# Swapping side chains on a minibinder for bL21

The target is bL21, a protein of the large subunit of the bacterial ribosome. Its binding site here combines a patch of strands with neighbouring loops, and the binder, an 80-residue helical protein, meets it through its first two helices.

Target sequence: MYAVVRTGGQQYRVSTGDTITVKRLEAEVGAEVELSDILLIAGGDAGPQIGAPVVDGAVVRARVDSHQKGDKRETFKYIRRHRSRVRRGFRPSETTLTITAVEA

Starting binder: GDEDLEEELEMARIALKRVREAEEEGDEEEAVTIIKAFVLAQGPNTPSSQKIREGLEKNIEAAVEALERFAEELEEELEQ

Co-folded model of the target and the binder:
Amino acid sequence: MYAVVRTGGQQYRVSTGDTITVKRLEAEVGAEVELSDILLIAGGDAGPQIGAPVVDGAVVRARVDSHQKGDKRETFKYIRRHRSRVRRGFRPSETTLTITAVEA
Amino acid sequence: GDEDLEEELEMARIALKRVREAEEEGDEEEAVTIIKAFVLAQGPNTPSSQKIREGLEKNIEAAVEALERFAEELEEELEQ
Repeated sequence: MYAVVRTGGQQYRVSTGDTITVKRLEAEVGAEVELSDILLIAGGDAGPQIGAPVVDGAVVRARVDSHQKGDKRETFKYIRRHRSRVRRGFRPSETTLTITAVEA
Repeated sequence: GDEDLEEELEMARIALKRVREAEEEGDEEEAVTIIKAFVLAQGPNTPSSQKIREGLEKNIEAAVEALERFAEELEEELEQ
């Protein structure tokens, strides 16, 4: 059984035991959270479900493993050797989750 | 096996129904959301998911046409 969940404007295919990295959530490391935007459930005995927009009665739980800054993203264009450089580096705040349950 | 194809076809049909309903309501963003979820469910880098992704880069109608073709191909395989 797997689900497609939406968090932070992104979608993730998840099954129990998977690890995903998403936009920072406010829960503490070690806490268990429920992912509320479940768009699709499949691979179980009841057949596939696709929400309108979300699947009612489905549950995806995850444990917060860590919070971190992501990889620094820099864009350096050769023609932009002017004195006023645009700051392009930032590190998005991220949360790493382990999926503990996918239930429909 | 035929069970896997039947599940894929059922999922494609449900996705198309939901996408058409979203289009009738003028909610293109919801339609894109549904198609993206369907593509993720197929797994990365399959030929069928790639064609649907290419449609999404163009416009919603191209993505819907690719999804329709995917379902038609599954129907043909199941009749074989």

Helix 1 lies along the target's loop residues Gly43, Pro48, Ile50 and Ala52. Helix 2 covers the target's strand residues Tyr2, Val4, Gln11, Tyr12, Arg13, Leu39 and Leu40.

All structures and binding outcomes are computed, and none has been checked by experiment. Every swap is in the binder, and each design is compared with its parent, the best design up to that point.

## Design 1

What is the expected effect of Arg18Asn with Ala41Thr on binding?

Result: Little change is expected, and the parent stays.

In helix 1, Asn18 keeps arginine's contact with target Ala52 and adds hydrogen bonds to the backbone of target Ile50 and Gly51. In helix 2, Thr41 rests against target Tyr2 and Leu40 and bonds to the Arg13 backbone, as alanine does. Nearby contacts shift without a net gain.

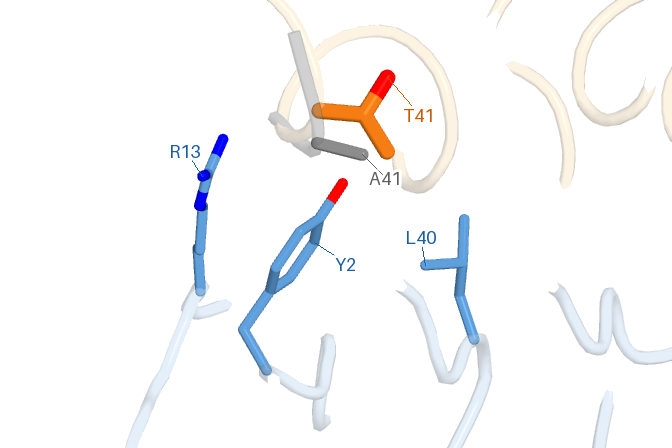
Ala41Thr beside target Tyr2, Arg13 and Leu40, with the old side chain gray, the new one orange and target residues blue. Throughout, dashed lines are the polar contacts of just the one model drawn; the description keeps to bonds found in a majority of the models.

## Design 2

How does binding fare with Ile34Thr and Glu76Arg?

Result: Predicted binding improves, and this design becomes the parent.

Position 34 in helix 2 only grazes target Ile50 with either side chain, and position 76 in helix 4 has no lasting target contact. These contacts do not explain the gain.

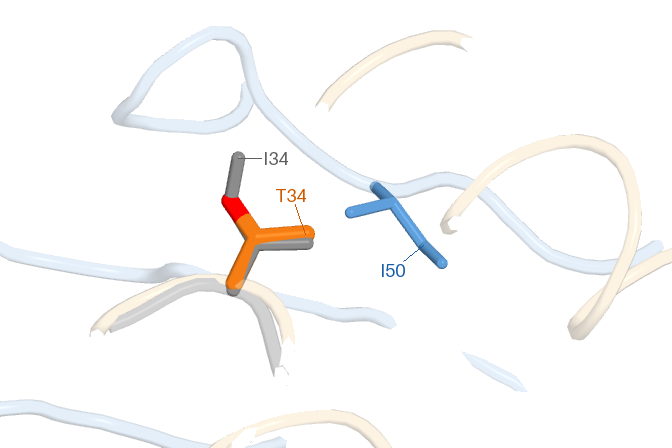
Ile34Thr beside target Ile50.

## Design 3

Would the Met11Leu and Val32Ser design bind more weakly than the parent, or more strongly?

Result: More weakly, the prediction says, so both swaps are dropped.

Leu11 in helix 1 meets target Leu40, Pro48 and Ile50, just as methionine does. Position 32 in helix 2 stays off the target. Branched leucine may fit less snugly, or serine may destabilise the helix.

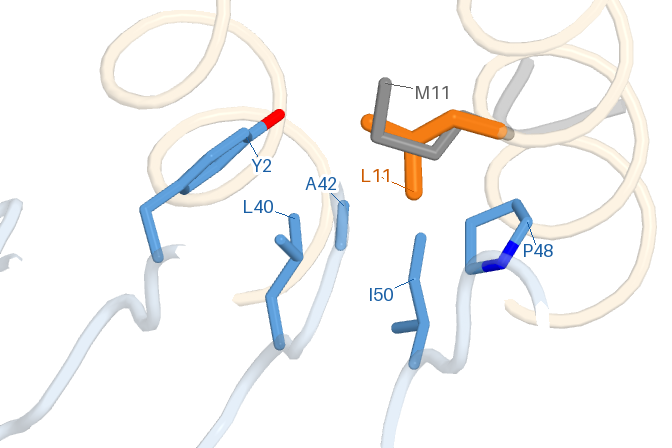
Met11Leu with target Tyr2, Leu40, Ala42, Pro48 and Ile50.

## Design 4

Are Glu7Phe and Lys36Ser a help, a hindrance or neither?

Result: A large predicted hindrance, and the parent stands.

Phe7 in helix 1 still touches target Pro48, but its ring cannot replace glutamate's hydrogen bond to the target's Gly43 backbone. Ser36 in helix 2 bonds to target Gln11, which lysine only brushes, while binder Ala41 loses contact with target Tyr2. The losses seem to outweigh the new bond.

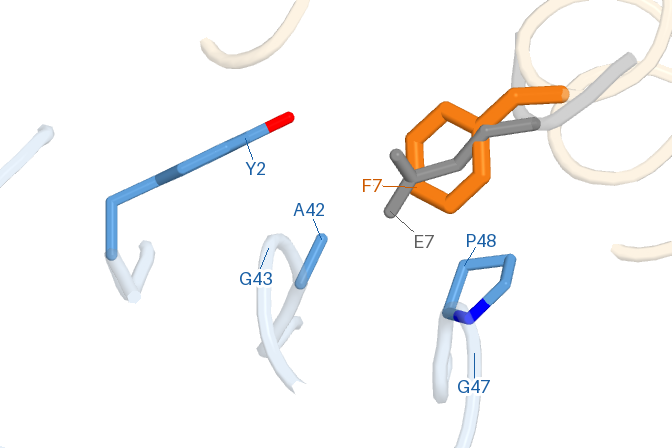
Glu7Phe with target Tyr2, Ala42, Gly43, Gly47 and Pro48.

## Design 5

Do Ala15Arg and Ala37His strengthen or weaken the complex?

Result: They weaken it greatly in the model and are discarded.

No reliable binding arrangement emerges. In the parent, Ala15 in helix 1 skims target Ile50, while Ala37 in helix 2 nestles against target Val4 and Leu39 and makes a backbone hydrogen bond with Gln11. Histidine may crowd that close approach, though arginine could contribute.

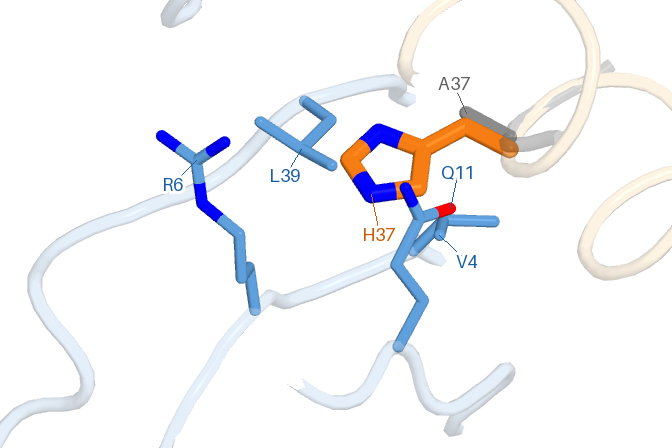
Ala37His laid onto the earlier design's pose, with target Val4, Arg6, Gln11 and Leu39.

## Design 6

Is Ala41Trp enhancing, neutral or detrimental for affinity?

Result: Strongly detrimental to predicted affinity, so alanine stays.

Ala41 fits against target Tyr2 and Leu40, close enough to bond with the Arg13 backbone. With tryptophan, the model finds no convincing complex. Since threonine is tolerated in design 1, the space probably admits a small side chain but not a double ring.

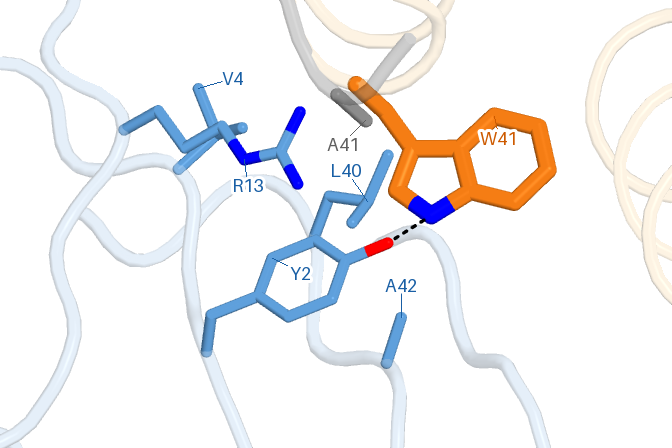
Ala41Trp with target Tyr2, Val4, Arg13, Leu40 and Ala42.

## Design 7

What should we expect from Glu10Ala with Ile14Val?

Result: Binding is expected to fall sharply, and neither swap is kept.

Both shorten helix 1 side chains that lean on target Pro48. Ala10 hardly reaches the proline, and Val14 retains only target Ile50. Binder Arg18 also loses the hydrogen bond it makes to the Ile50 backbone in the parent, suggesting a looser hold on the loop.

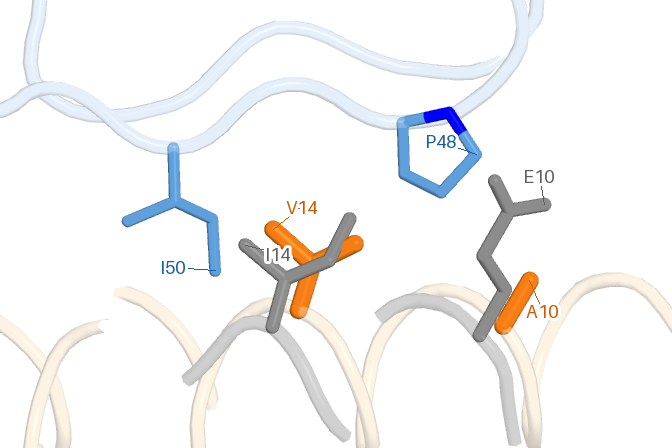
Ile14Val and Glu10Ala beside target Pro48 and Ile50.

## Design 8

How would you characterise binding after Asp2Leu?

Result: Essentially unchanged in the prediction, so the parent remains.

Position 2, at the start of helix 1, makes no persistent target contact as aspartate or leucine. The added hydrophobic surface apparently has nothing to cover.

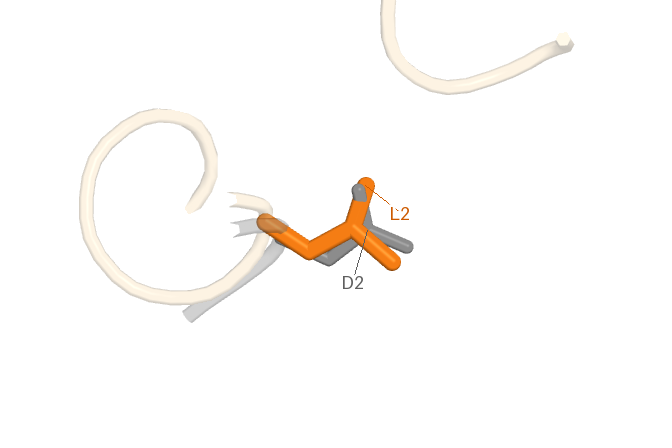
Asp2Leu, with no target residue close enough to draw.

## Design 9

Would Arg18Phe with Ala37Trp bind more weakly or more strongly?

Result: Far more weakly, by prediction, and the pair is set aside.

The binder has no dependable placement. Phenylalanine cannot supply Arg18's hydrogen bond to the target's Ile50 backbone, and tryptophan puts bulk where Ala37 meets target Val4 and Leu39. Either could be responsible.

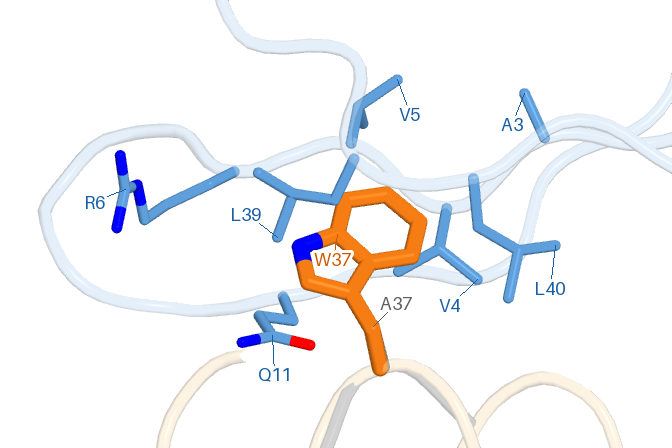
Ala37Trp laid onto the earlier design's pose, with target Ala3, Val4, Val5, Arg6, Gln11, Leu39 and Leu40.

## Design 10

What is your verdict on Glu10Trp with Ala37Asn?

Result: A severe hindrance to modelled binding, leaving the parent in place.

The model cannot settle on a complex. Tryptophan replaces the glutamate lying against target Pro48, and asparagine brings a polar amide to hydrophobic target Val4 and Leu39. Even this modest enlargement at 37 may be too much, although its effect is not isolated.

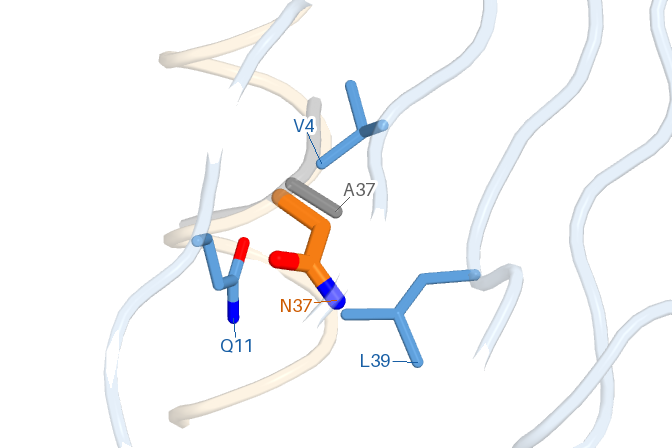
Ala37Asn laid onto the earlier design's pose, with target Val4, Gln11 and Leu39.

## Design 11

Does Arg18Glu strengthen or weaken the complex?

Result: It weakens the predicted complex greatly, so arginine stays.

Arg18 touches target Ala52 and bonds to the Ile50 backbone, whereas the glutamate design finds no trustworthy position. Backbone carbonyls need a hydrogen-bond donor, which arginine and the asparagine of design 1 offer. A carboxylate does not, and may be repelled.

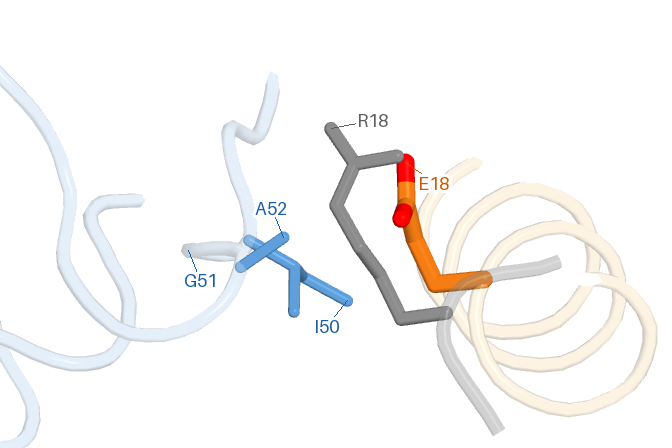
Arg18Glu with target Ile50, Gly51 and Ala52.

## Design 12

Is Ile14Val by itself enhancing, neutral or detrimental?

Result: Highly detrimental to computed affinity, and it is not kept.

Isoleucine spans target Pro48 and Ile50. Valine, one carbon shorter, reaches only Ile50, and binder Glu7 loses its Pro48 contact too. This swap is therefore enough for a large loss without the Glu10Ala of design 7.

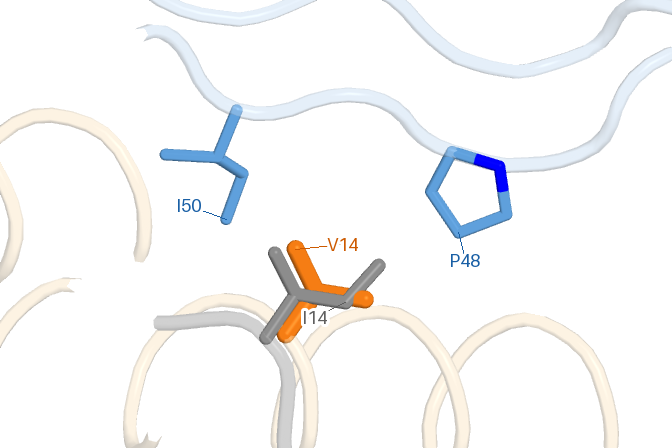
Ile14Val beside target Pro48 and Ile50.

## Design 13

What effect is expected from Phe38Leu with Ala41Glu?

Result: Much weaker binding is expected, and the parent carries on.

No credible complex forms in the model. Phe38 in helix 2 only brushes target Leu40, while Ala41 sits snugly against that residue and Tyr2. Burying a longer, charged side chain there is a plausible cost, but losing the phenylalanine may matter too.

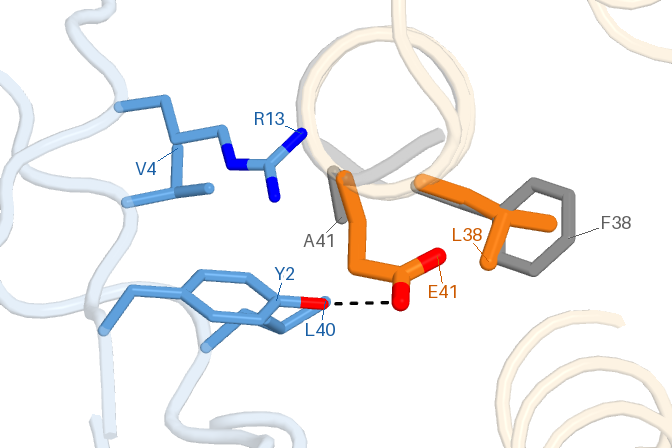
Ala41Glu and Phe38Leu with target Tyr2, Val4, Arg13 and Leu40.

## Design 14

What is the binding outcome of Glu7Asp with Leu40Pro?

Result: Predicted binding is badly impaired, and both swaps are dropped.

The binder's placement becomes uncertain. In the parent, its Leu40 in helix 2 covers target Val4, Gln11, Tyr12 and Arg13. Proline offers less reach and tends to break helices, while the shorter Asp7 may miss the target's Gly43 backbone.

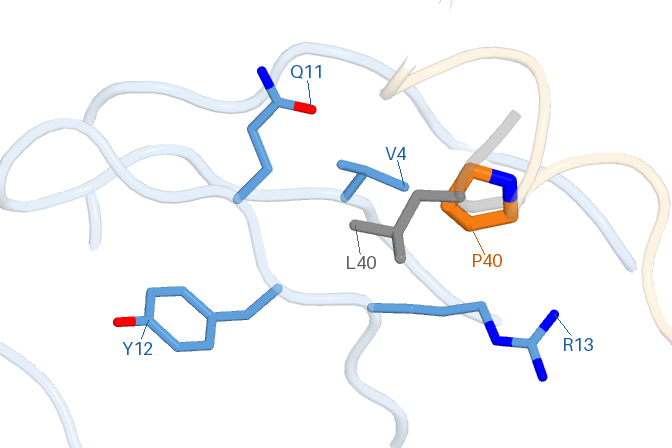
Binder Leu40Pro with target Val4, Gln11, Tyr12 and Arg13.

## Design 15

Would Glu25Arg with Glu30Gln bind more weakly or more strongly than the parent?

Result: More strongly, according to the model, making this the new parent.

In helix 2, Glu30 only skirts target Ala52 and Pro53, whereas Gln30 settles against Pro53. Binder Arg18 also gains packing against target Ile50. A neutral amide may suit this nonpolar loop better, though Arg25 in helix 1 could contribute without any steady target contact.

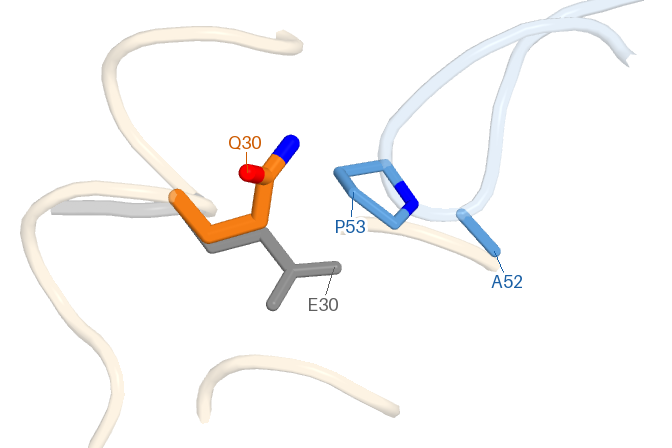
Glu30Gln beside target Ala52 and Pro53.

## Design 16

Do Arg18His and Gly43Tyr help, hinder or do neither?

Result: They hinder predicted binding and are not carried forward.

His18 keeps arginine's contacts with target Ile50 and Ala52 and adds a bond to the Gly51 backbone. Tyr43, in a binder loop, leans on target Arg13, which glycine scarcely touches. However, binder Leu40 loses target Tyr12, so the additions may come at the expense of helix 2's fit.

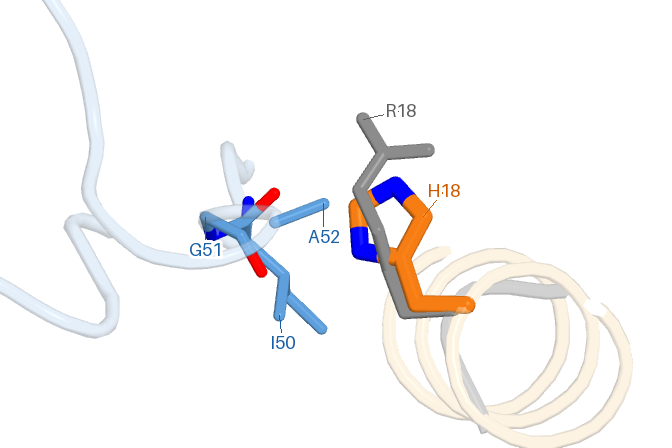
Arg18His with target Ile50, Gly51 and Ala52.

## Design 17

Do Ile14Met and Ala15Leu strengthen or weaken the complex?

Result: They weaken the modelled complex markedly, and the parent holds.

Met14 keeps target Pro48 and Ile50 and also reaches Gln49, while Leu15, like alanine, only grazes Ile50. Across the interface, binder Leu40 loses target Val4. Extra bulk on helix 1 may shift how helix 2 sits.

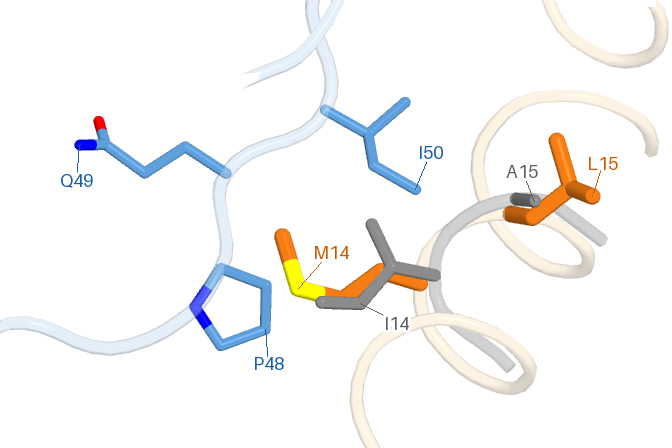
Ile14Met and Ala15Leu with target Pro48, Gln49 and Ile50.

## Design 18

How would you classify Gln42Val: enhancing, neutral or detrimental?

Result: Enhancing for predicted affinity, and this design becomes the parent.

Gln42, at the end of helix 2, lightly touches target Arg13, and valine makes no lasting target contact. The benefit is this swap's alone, but the contacts do not reveal why.

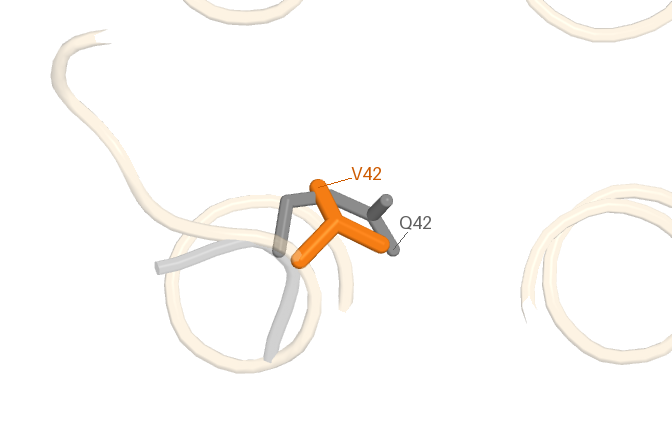
Gln42Val, with no target residue close enough to draw.

## Design 19

What is the expected effect of Glu7Leu with Ala37Tyr?

Result: Binding is expected to drop steeply, so the parent is retained.

The model gives no reliable arrangement. Leucine cannot make Glu7's hydrogen bond to the target's Gly43 backbone, and tyrosine probably crowds target Val4 and Leu39, where alanine fits. The two effects cannot be separated.

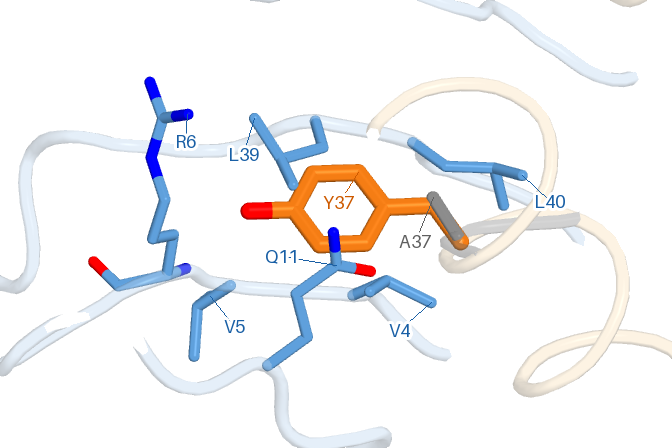
Ala37Tyr laid onto the earlier design's pose, with target Val4, Val5, Arg6, Gln11, Leu39 and Leu40.

## The final design and what bL21 wants

Design 18 is the best overall, carrying Glu25Arg, Glu30Gln, Ile34Thr, Gln42Val and Glu76Arg. Its predicted binding is far better than the start's, and its interface is modelled with confidence.

Final binder: GDEDLEEELEMARIALKRVREAEERGDEEQAVTTIKAFVLAVGPNTPSSQKIREGLEKNIEAAVEALERFAEELERELEQ

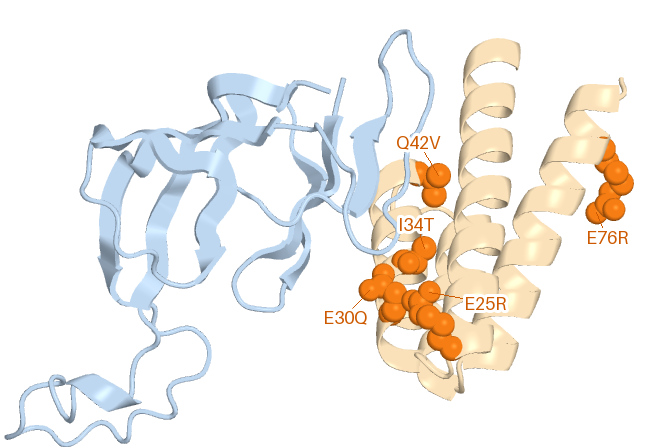
The whole final complex, with the target pale blue, the binder pale orange and side chains that differ from the start as orange spheres.

Against the target's loops, the predictions favor isoleucine at binder position 14, spanning target Pro48 and Ile50, and a hydrogen-bond donor such as arginine at 18. Valine at 14 and glutamate at 18 are each costly alone. Paired swaps also support keeping binder Glu7 for the target's Gly43 backbone, Glu10 and Met11 for Pro48, and Gln30 for Pro53.

Against the strands, they favor a close-lying helix 2, with binder Thr33 on target Leu39, binder Leu40 over target Val4, Gln11 and Tyr12, and small residues at 37 and 41. Every replacement of Ala37 comes with a large predicted loss, though always alongside another swap. Position 41 appears to tolerate threonine, but bulk or charge there is best avoided, as is proline at 40.

The predicted gains all come from swaps at the rim of the interface or away from it. The modelling thus favors preserving the central fit and varying its surroundings, since extra contacts alone do not ensure a better design.